A nanobody against a helical surface of thiamine diphosphokinase

The surface that this nanobody covers on a bacterial thiamine diphosphokinase centres on a helix bearing arginine, histidine, glutamate and leucine side chains. Tyrosines from another helical segment border it, and neighbouring strands and loops complete a patch that mixes charged and nonpolar groups. All structures and binding effects described here are inferred by computation, and none has been observed experimentally.

The target sequence is: MSNVDGIKKQYKFLKNALIVCNGNPPPKDLLYQLWEKTTYHVAADGGANILAKNKYMPDAVVGDFDSLTSKTRDKMPNSKFLHIPEQDTNDADKAVRHCLELGFKEIHLLSADGGRQDQFLSGLEILFKYSEYARLISWTQIERMEFINRNWKEKIKPGTILSILPIFGAAEGIVTKGLKYELNNQNLIPGKIPSGVSNLVVSNHVSVNIKKGKLLLLVQHEAL

The starting nanobody sequence is: EVQLLESGGGEVQPGGSLRLSCAASGFTFSDYAMSWYRQAPGKQREWVSVINSLGIIVYAESVKGRFTISRDNAKNTLYLQMSSLRAEDTAVYYCVRPFLSSVSTNLENKLYWGQGTLVTVKP

Predicted starting complex, target first:
């Protein structure tokens, strides 16, 4: 392996983080893949229990720690435990802010879904309000989610299910390419569209251009 | 008004050392993470290191073991001790305050950047 290849690998890992939250346990292969792709690993409160069960040790654990077991603490002797005393936000929000203040520009969230629906909805708001500062991607068992607010383009296998939704406000001047049901300079408005789900990728590249506003993008993934 | 003023740049031989300072004012310095960024000629900006309000430190891999970030909250000053300097470390170095603090709910709409201080490592 050349010195150039080693240097390239090191740089690729410096700018992304993974946050494991206290929702539904993720598929083991998804957790492994995201752990290996990221260079800074954070547990939001009881997400540390998920990591301990799967024998991972994060760099930091953020929260009030009411949901941690004694076994989890014992498995994390090198993790930094960060109590953030502010009471207006939940532990996932605090974990995202922790990663943002450190300068991470790509942040992955696992297990931000499941159980209580108020926690899931809070997780969407976290993705929305911080999307201006970094790329935030939340992963569930079957899909990934992020907000897009400009030109978005990605190589996606044809046959993949993809949705774009105007969850927290109207999106205007939308043009799509590579989807079965295209938008051509159209608007998506909350409450006005009976269905914006389950579009189909029909080309190797998908693009979404938005003049104004943000869309929640959901892409069905092949989690193992 | 937030102000960040870097100093300590200059010319140095390969293998040499420099210490950069950043004097901060206009905000509660101890509440915020503080970062160093750099920009070499013709390159995009590159994150170098960060120290948060709780003392957590992270380094870019390219500077790990050679650079040391520190802060003095009593003097509202951020430091970067650079050693074993190489030609690729030649850049303008910027002191940066983030648009948010993890210990408060305030969310601002921009990063705050100093004017930068030039570090030149002679070939």
């Amino acid at each position: 392996m050349s010195n150039v290849d080693g240097i390239k690998k090191q740089y690729k890992f410096l700018k992304n983080a993974l946050i494991v939250c206290n929702g539904n346990p993720p598929p083991k292969d998804l957790l492994y893949q995201l752990w290996e792709k990221t260079t800074y690993h954070v547990a939001a409160d009881g997400g540390a229990n998920i990591l301990a069960k799967n024998k991972y040790m994060p760099d930091a654990v953020v929260g009030d720690f009411d949901s941690l077991t004694s076994k989890t603490r014992d498995k994390m002797p090198n993790s930094k435990f960060l109590h953030i005393p502010e009471q207006d936000t939940n532990d996932a929000d605090k974990a995202v802010r922790h990663c943002l203040e450190l300068g991470f520009k790509e942040i992955h969230l696992l297990s931000a879904d499941g159980g209580r629906q108020d926690q899931f909805l809070s997780g969407l708001e976290i993705l929305f309000k911080y999307s201006e500062y970094a790329r935030l991607i939340s992963w569930t068992q079957i899909e990934r989610m992020e907000f897009i607010n400009r030109n978005w383009k990605e190589k996606i296998k044809p046959g993949t299910i993809l949705s774009i939704l105007p969850i927290f406000g109207a999106a205007e001047g939308i043009v799509t390419k590579g989807l079965k049901y295209e938008l051509n300079n159209q608007n998506l408005i909350p409450g006005k569209i009976p269905s914006g789900v389950s579009n189909l990728v029909v080309s190797n590249h998908v693009s979404v251009n938005i003049k104004k506003g943000k869309l929640l993008l959901l892409v069905q993934h092949e989690a193992l | 008004e937030v102000q960040l003023l870097e100093s300590g740049g200059g010319e140095v031989q390969p293998g040499g050392s420099l210490r950069l300072s950043c004097a901060a004012s206009g905000f509660t310095f101890s509440d915020y993470a503080m970062s160093w960024y750099r920009q070499a000629p013709g390159k995009q900006r590159e994150w170098v290191s960060v120290i948060n309000s709780l003392g957590i430190i992270v380094y870019a891999e390219s500077v790990k073991g050679r650079f040391t970030i520190s802060r003095d909250n009593a003097k509202n000053t951020l430091y970067l001790q650079m050693s074993s300097l190489r030609a690729e470390d030649t850049a303008v170095y910027y002191c940066v305050r983030p648009f948010l603090s993890s210990v408060s709910t305030n969310l601002e709409n921009k990063l705050y950047w100093g004017q930068g201080t030039l570090v030149t490592v002679k070939p």

Residues are numbered sequentially along each chain, without an antibody numbering scheme. In the starting model, the binder's Ala33 in CDR1, Asn52 in CDR2, and Leu100 and Ser102 in CDR3 gather around target Glu101. Other CDR2 residues cover target Lys80, Leu82, His98 and Leu102, while CDR3 reaches target Glu86, Arg97, Leu100, Tyr130 and Tyr133. Each round compares one mutation with the parent sequence, meaning the best design up to that point.

Round 1 puts tryptophan in place of the binder's Glu108, and predicted binding suffers. In the parent, this CDR3 residue makes a backbone hydrogen bond with target Tyr133. Such a bond need not depend on the side chain, but a bulky indole may disturb the loop shape that supports it. The variant cannot be placed reliably on the target, so the cause remains uncertain.

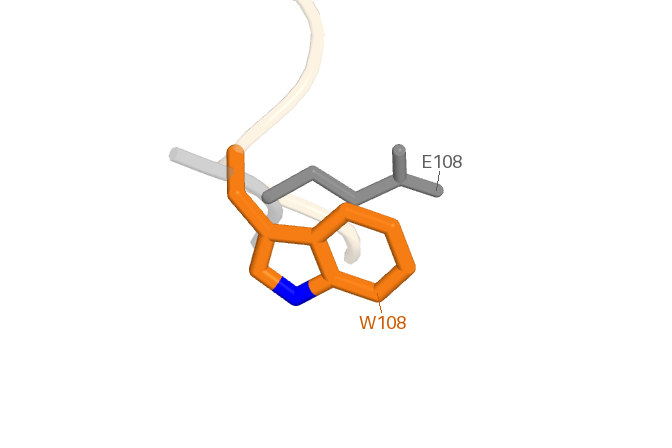
Tryptophan (orange) in place of Glu108 (gray), with no target residue near enough to appear in the blue used for the target in close-ups. These views use one predicted model apiece and draw its polar contacts as dashes; the text follows the consensus of the predictions, so the two can differ.

If the binder takes on glutamine in place of Ser102, as in round 2, its engagement with the target is expected to be greatly impaired. This CDR3 serine lies against target Arg97 and Glu101, makes backbone hydrogen bonds with both, and forms a further hydrogen bond to Glu101. The variant yields no dependable model of the complex. Glutamine also forms hydrogen bonds, but it is probably too long for so close a fit.

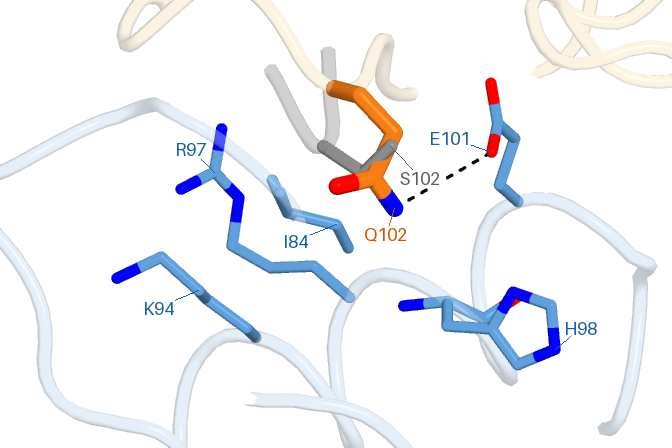
Glutamine in place of Ser102, with target Ile84, Lys94, Arg97, His98 and Glu101.

Once isoleucine is put in place of Asn109 in round 3, the binder is predicted to grip the target more loosely than the parent sequence does. The asparagine, in CDR3, only grazes target Tyr133, and the variant's placement is uncertain. The contacts do not explain the loss, though a branched, nonpolar residue might alter the loop's conformation.

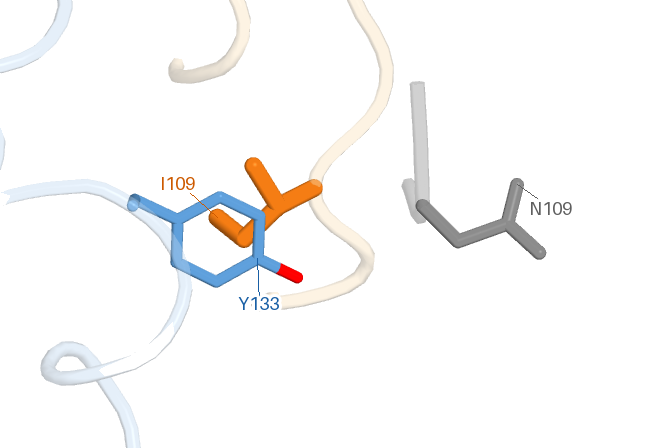
Isoleucine in place of Asn109, overlaid on the parent's pose beside target Tyr133.

For round 4, the model suggests that aspartate in place of the binder's Thr105 leaves affinity far lower than before. This CDR3 threonine rests on Glu86 in a target loop that also carries Asp88. No convincing bound arrangement emerges for the variant. Repulsion is a plausible cause, since the mutation brings a negative charge toward an already acidic loop.

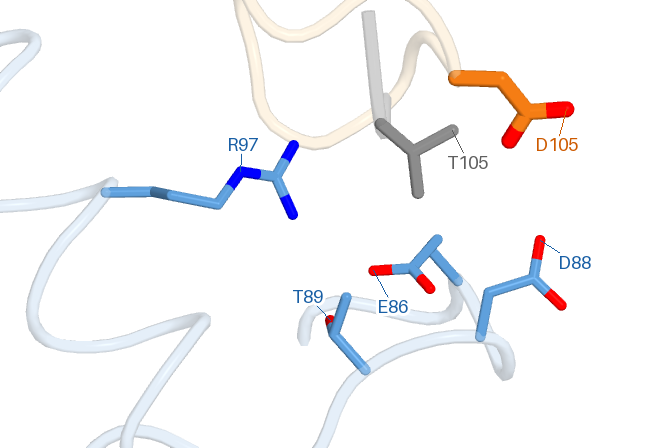
Aspartate in place of Thr105, overlaid on the parent's pose with target Glu86, Asp88, Thr89 and Arg97.

Compared with the parent sequence, the round 5 variant, with threonine in place of Ser102, is predicted to bind worse. Threonine retains a hydroxyl that could bond to target Glu101, yet the complex is no longer modelled with confidence. Its added methyl group may crowd the approach to target Arg97 and Glu101. The penalty is milder than with glutamine, consistent with a site that has little spare room.

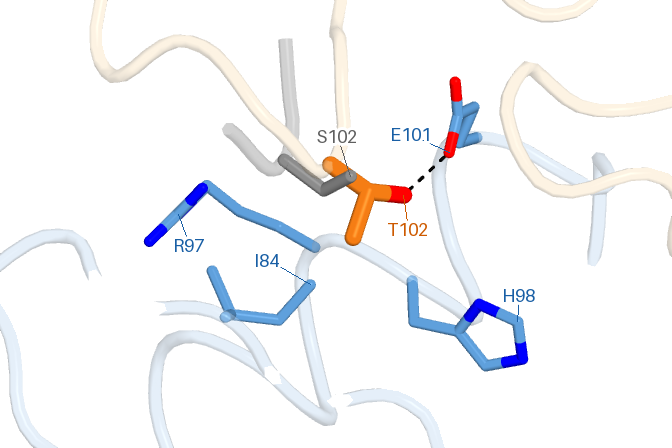
Threonine in place of Ser102, with target Ile84, Arg97, His98 and Glu101.

With aspartate in place of the binder's Asn52 in round 6, computed binding suffers. The CDR2 asparagine sits against target Glu101 and hydrogen-bonds to it, whereas the variant has no well-defined position. Aspartate is similar in size, but it exchanges a hydrogen-bond donor for a negative charge, which the glutamate probably repels.

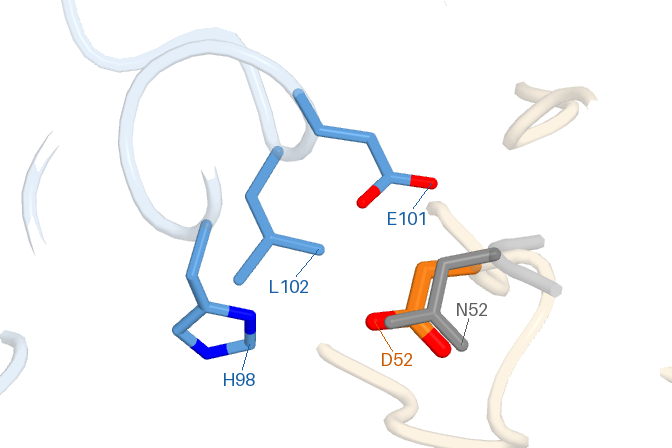
Aspartate in place of Asn52, with target His98, Glu101 and Leu102.

If the binder carries glutamate in place of Ser104, as in round 7, its modelled engagement is severely impaired. The serine, in CDR3, makes a backbone hydrogen bond with target Arg97. Although glutamate could in principle pair with that arginine, no trustworthy structure supports such a pairing. The longer side chain may instead disrupt the loop's close approach.

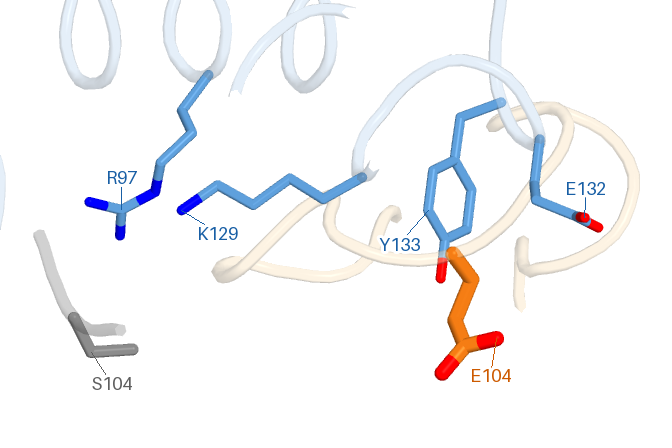
Glutamate in place of Ser104, overlaid on the parent's pose with target Arg97, Lys129, Glu132 and Tyr133.

Once round 8 puts proline in place of Val103, the binder is expected to hold the target far more loosely than the parent sequence does. The valine only brushes target Ile84, Glu86 and Arg97, so it has little direct contact to lose, yet the variant finds no reliable fit. Proline restricts the backbone and removes its amide hydrogen, which may misalign the flanking CDR3 serines that bond to Arg97.

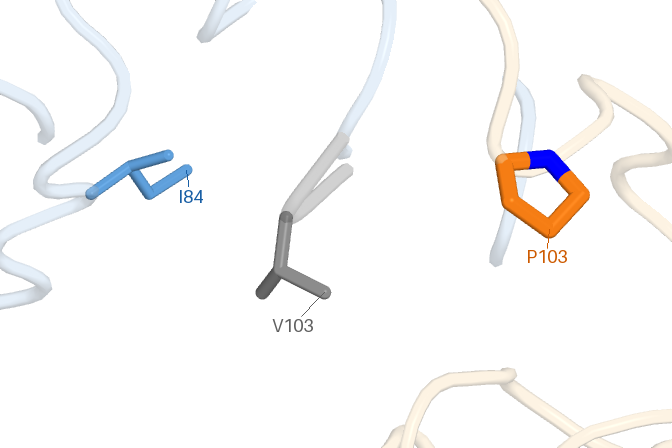
Proline in place of Val103, overlaid on the parent's pose beside target Ile84.

In round 9, the model indicates that tyrosine in place of the binder's Ala33 leaves affinity much lower than before. The small CDR1 alanine fits directly against target Glu101. An aromatic ring probably cannot occupy that space without forcing the surfaces apart, although the variant's structure is too uncertain to show this.

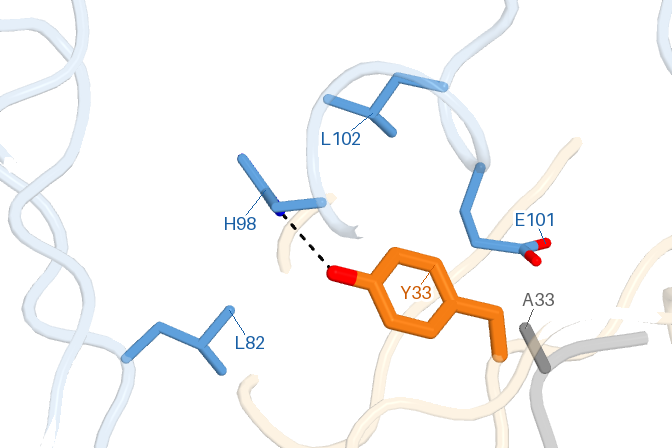
Tyrosine in place of Ala33, with target Leu82, His98, Glu101 and Leu102.

Against the parent sequence, serine in place of Asn52 gives a round 10 variant that is predicted to bind better. The asparagine's hydrogen bond and packing with target Glu101 give way to light contact with target Glu101 and Leu102, so the contacts alone do not explain the gain. A smaller, neutral residue may let the surrounding loops settle more comfortably on the helix. Ser52 is carried forward in the parent sequence.

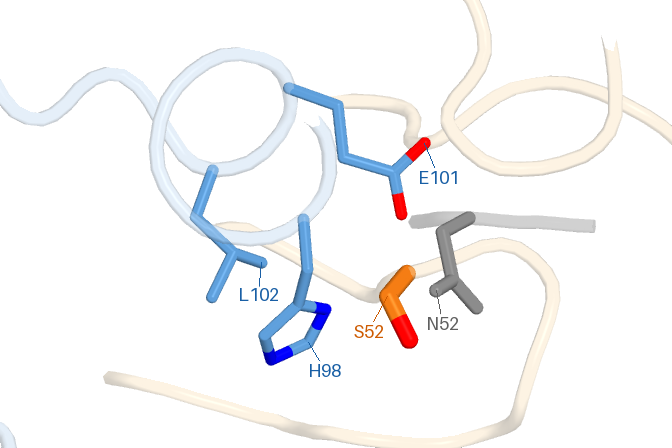
Serine in place of Asn52, with target His98, Glu101 and Leu102.

Round 11 puts threonine in place of the binder's Ser52, and predicted binding suffers heavily. Serine lies just within reach of target Glu101 and Leu102, while the threonine variant cannot be positioned with any assurance. Both residues carry a hydroxyl, which points to the extra methyl group. Branching next to the backbone may crowd the interface or distort CDR2.

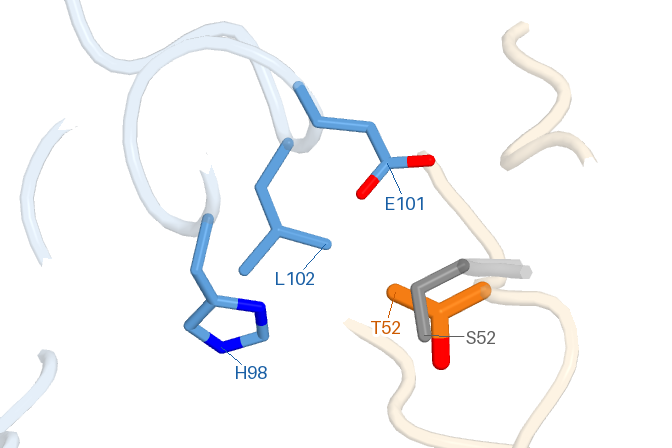
Threonine in place of Ser52, with target His98, Glu101 and Leu102.

If the binder takes on proline in place of Ala33, as in round 12, its engagement is expected to be impaired. Proline still rests on target Glu101, but the contacts around it change. The binder's Ser52 gains packing against Glu101, and its Leu100 against target Tyr133. Meanwhile, binder Pro98 and Leu100 lose their packing against Glu101, and binder Leu107 loses that against target Tyr130. The ring thus seems to be accommodated at the expense of CDR3.

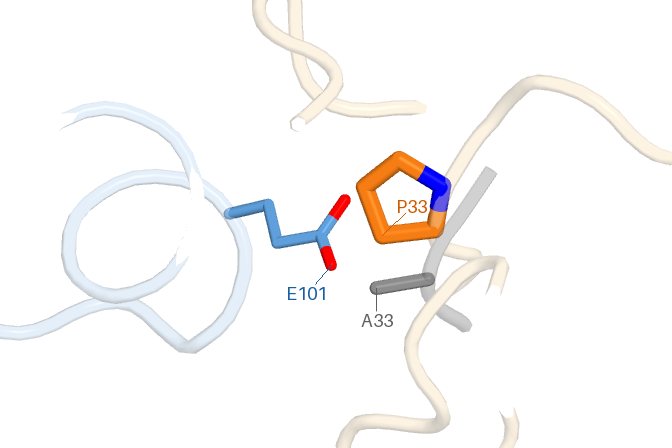
Proline in place of Ala33, with target Glu101.

Once tyrosine stands in place of Ser104 in round 13, the binder's computed grip is looser than that of the parent sequence. Tyrosine lies against target Arg97 where serine made a backbone hydrogen bond, and the binder shifts. New hydrogen bonds join the backbones of binder Trp47 and target Lys12, and link binder Ser53 to target Glu101. However, binder Ser102 loses its backbone bond with Arg97, and binder Pro98 and Leu100 no longer press on Glu101. The gains apparently fail to repay the disturbance of CDR3.

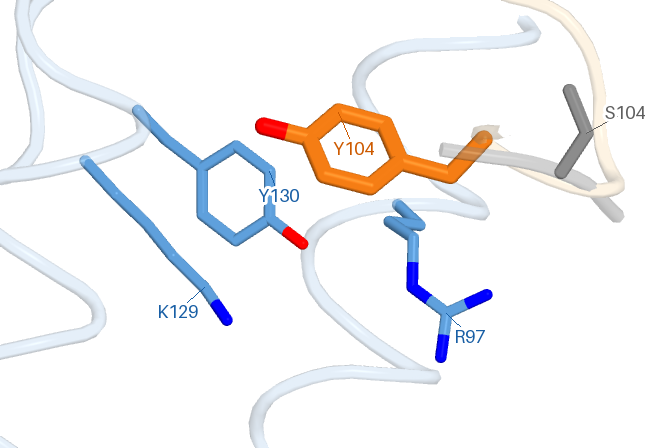
Tyrosine in place of Ser104, with the parent overlaid on the new pose near target Arg97, Lys129 and Tyr130.

For round 14, the model suggests that alanine in place of the binder's Leu100 leaves affinity about where it was. The CDR3 leucine nestles against target Arg97, Leu100 and Glu101, all of which alanine scarcely reaches. That so much side chain can be removed suggests that leucine's packing brings little net benefit. The parent sequence is retained.

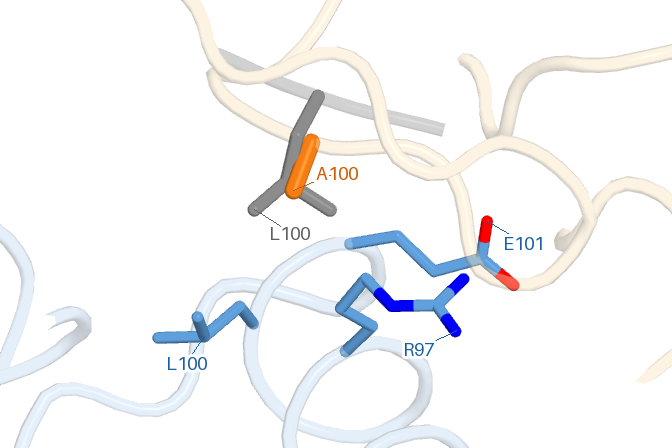
Alanine in place of binder Leu100, with target Arg97, Leu100 and Glu101.

Relative to the parent sequence, the round 15 variant, with isoleucine in place of binder Leu100, is predicted to bind better. Isoleucine keeps the contacts with target Arg97, Leu100 and Glu101 and adds target Tyr130. Elsewhere, binder Tyr37 comes to rest on target Tyr11. Since leucine and isoleucine are isomers, and alanine does about as well as leucine, the advantage probably lies in shape more than in bulk. Ile100 joins Ser52 in the parent sequence.

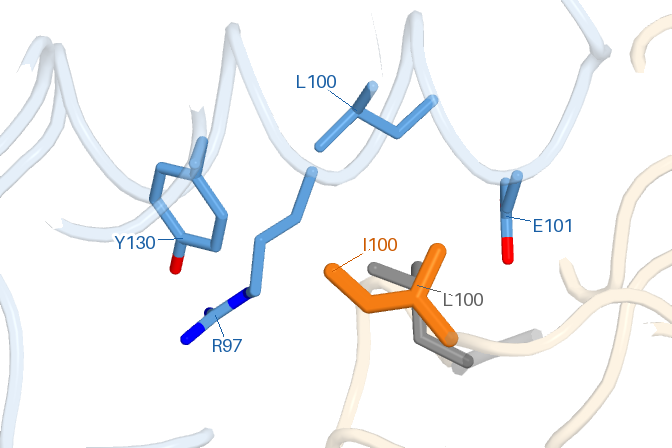
Isoleucine in place of binder Leu100, with target Arg97, Leu100, Glu101 and Tyr130.

With isoleucine in place of the binder's Val58 in round 16, predicted binding improves. This CDR2 valine makes only glancing contact with target Leu14, whereas isoleucine packs against target Tyr40 and Phe104. The extra carbon plausibly closes a gap to these aromatic residues while preserving valine's branching. Ile58 is kept.

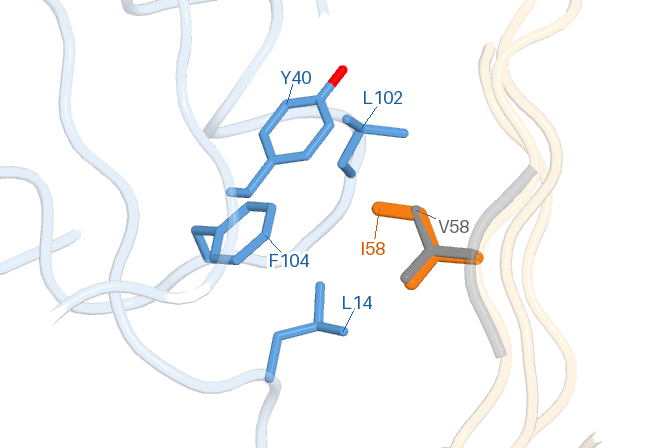
Isoleucine in place of Val58, with target Leu14, Tyr40, Leu102 and Phe104.

The best design of the series combines Ser52, Ile58 and Ile100, and it is predicted to bind far better than the starting nanobody. Its sequence is: EVQLLESGGGEVQPGGSLRLSCAASGFTFSDYAMSWYRQAPGKQREWVSVISSLGIIIYAESVKGRFTISRDNAKNTLYLQMSSLRAEDTAVYYCVRPFISSVSTNLENKLYWGQGTLVTVKP

Its interface is modelled with confidence and extends from the CDRs into the framework. Binder Gln44 meets target Gln10, binder Arg45 and Trp113 lie against target Tyr11, and binder Trp47 covers target Leu14. Target Lys12 forms a backbone-to-backbone hydrogen bond with binder Arg45 and a salt bridge with binder Glu46. No round tests these framework positions directly.

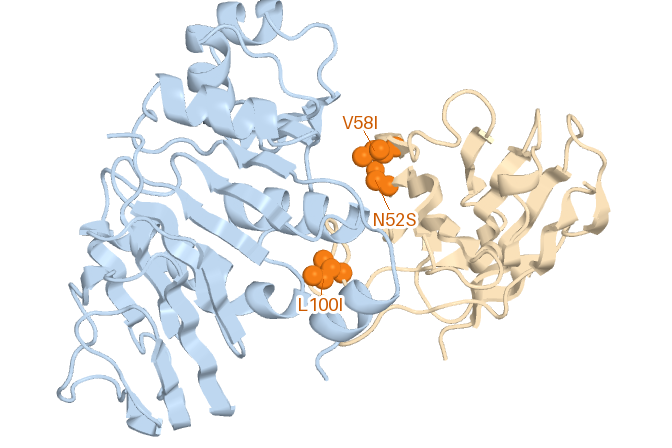
The whole final complex, with the target in pale blue, the binder in pale orange and the side chains that differ from the start as orange spheres.

Taken together, the predictions favor a binder that meets target Arg97 and Glu101 with small, neutral side chains. Ser102 and Ser104 carry hydrogen bonds from CDR3 to this helix, and every larger replacement tried fares worse. Alanine is preferred at binder position 33 and serine at 52, even though asparagine there offers a hydrogen bond. Around this polar centre, the predictions favor well-fitted nonpolar packing, with isoleucine at binder position 100 against target Leu100 and Tyr130, and at position 58 against target Tyr40 and Phe104.

The predictions also favor retaining the binder's Val103, Thr105, Glu108 and Asn109, although each is compared with only one alternative. They disfavor acidic side chains facing target Glu86 or Glu101, added bulk at binder positions 33, 102 and 104, threonine's branching at 52 and 102, and proline at 33 or 103.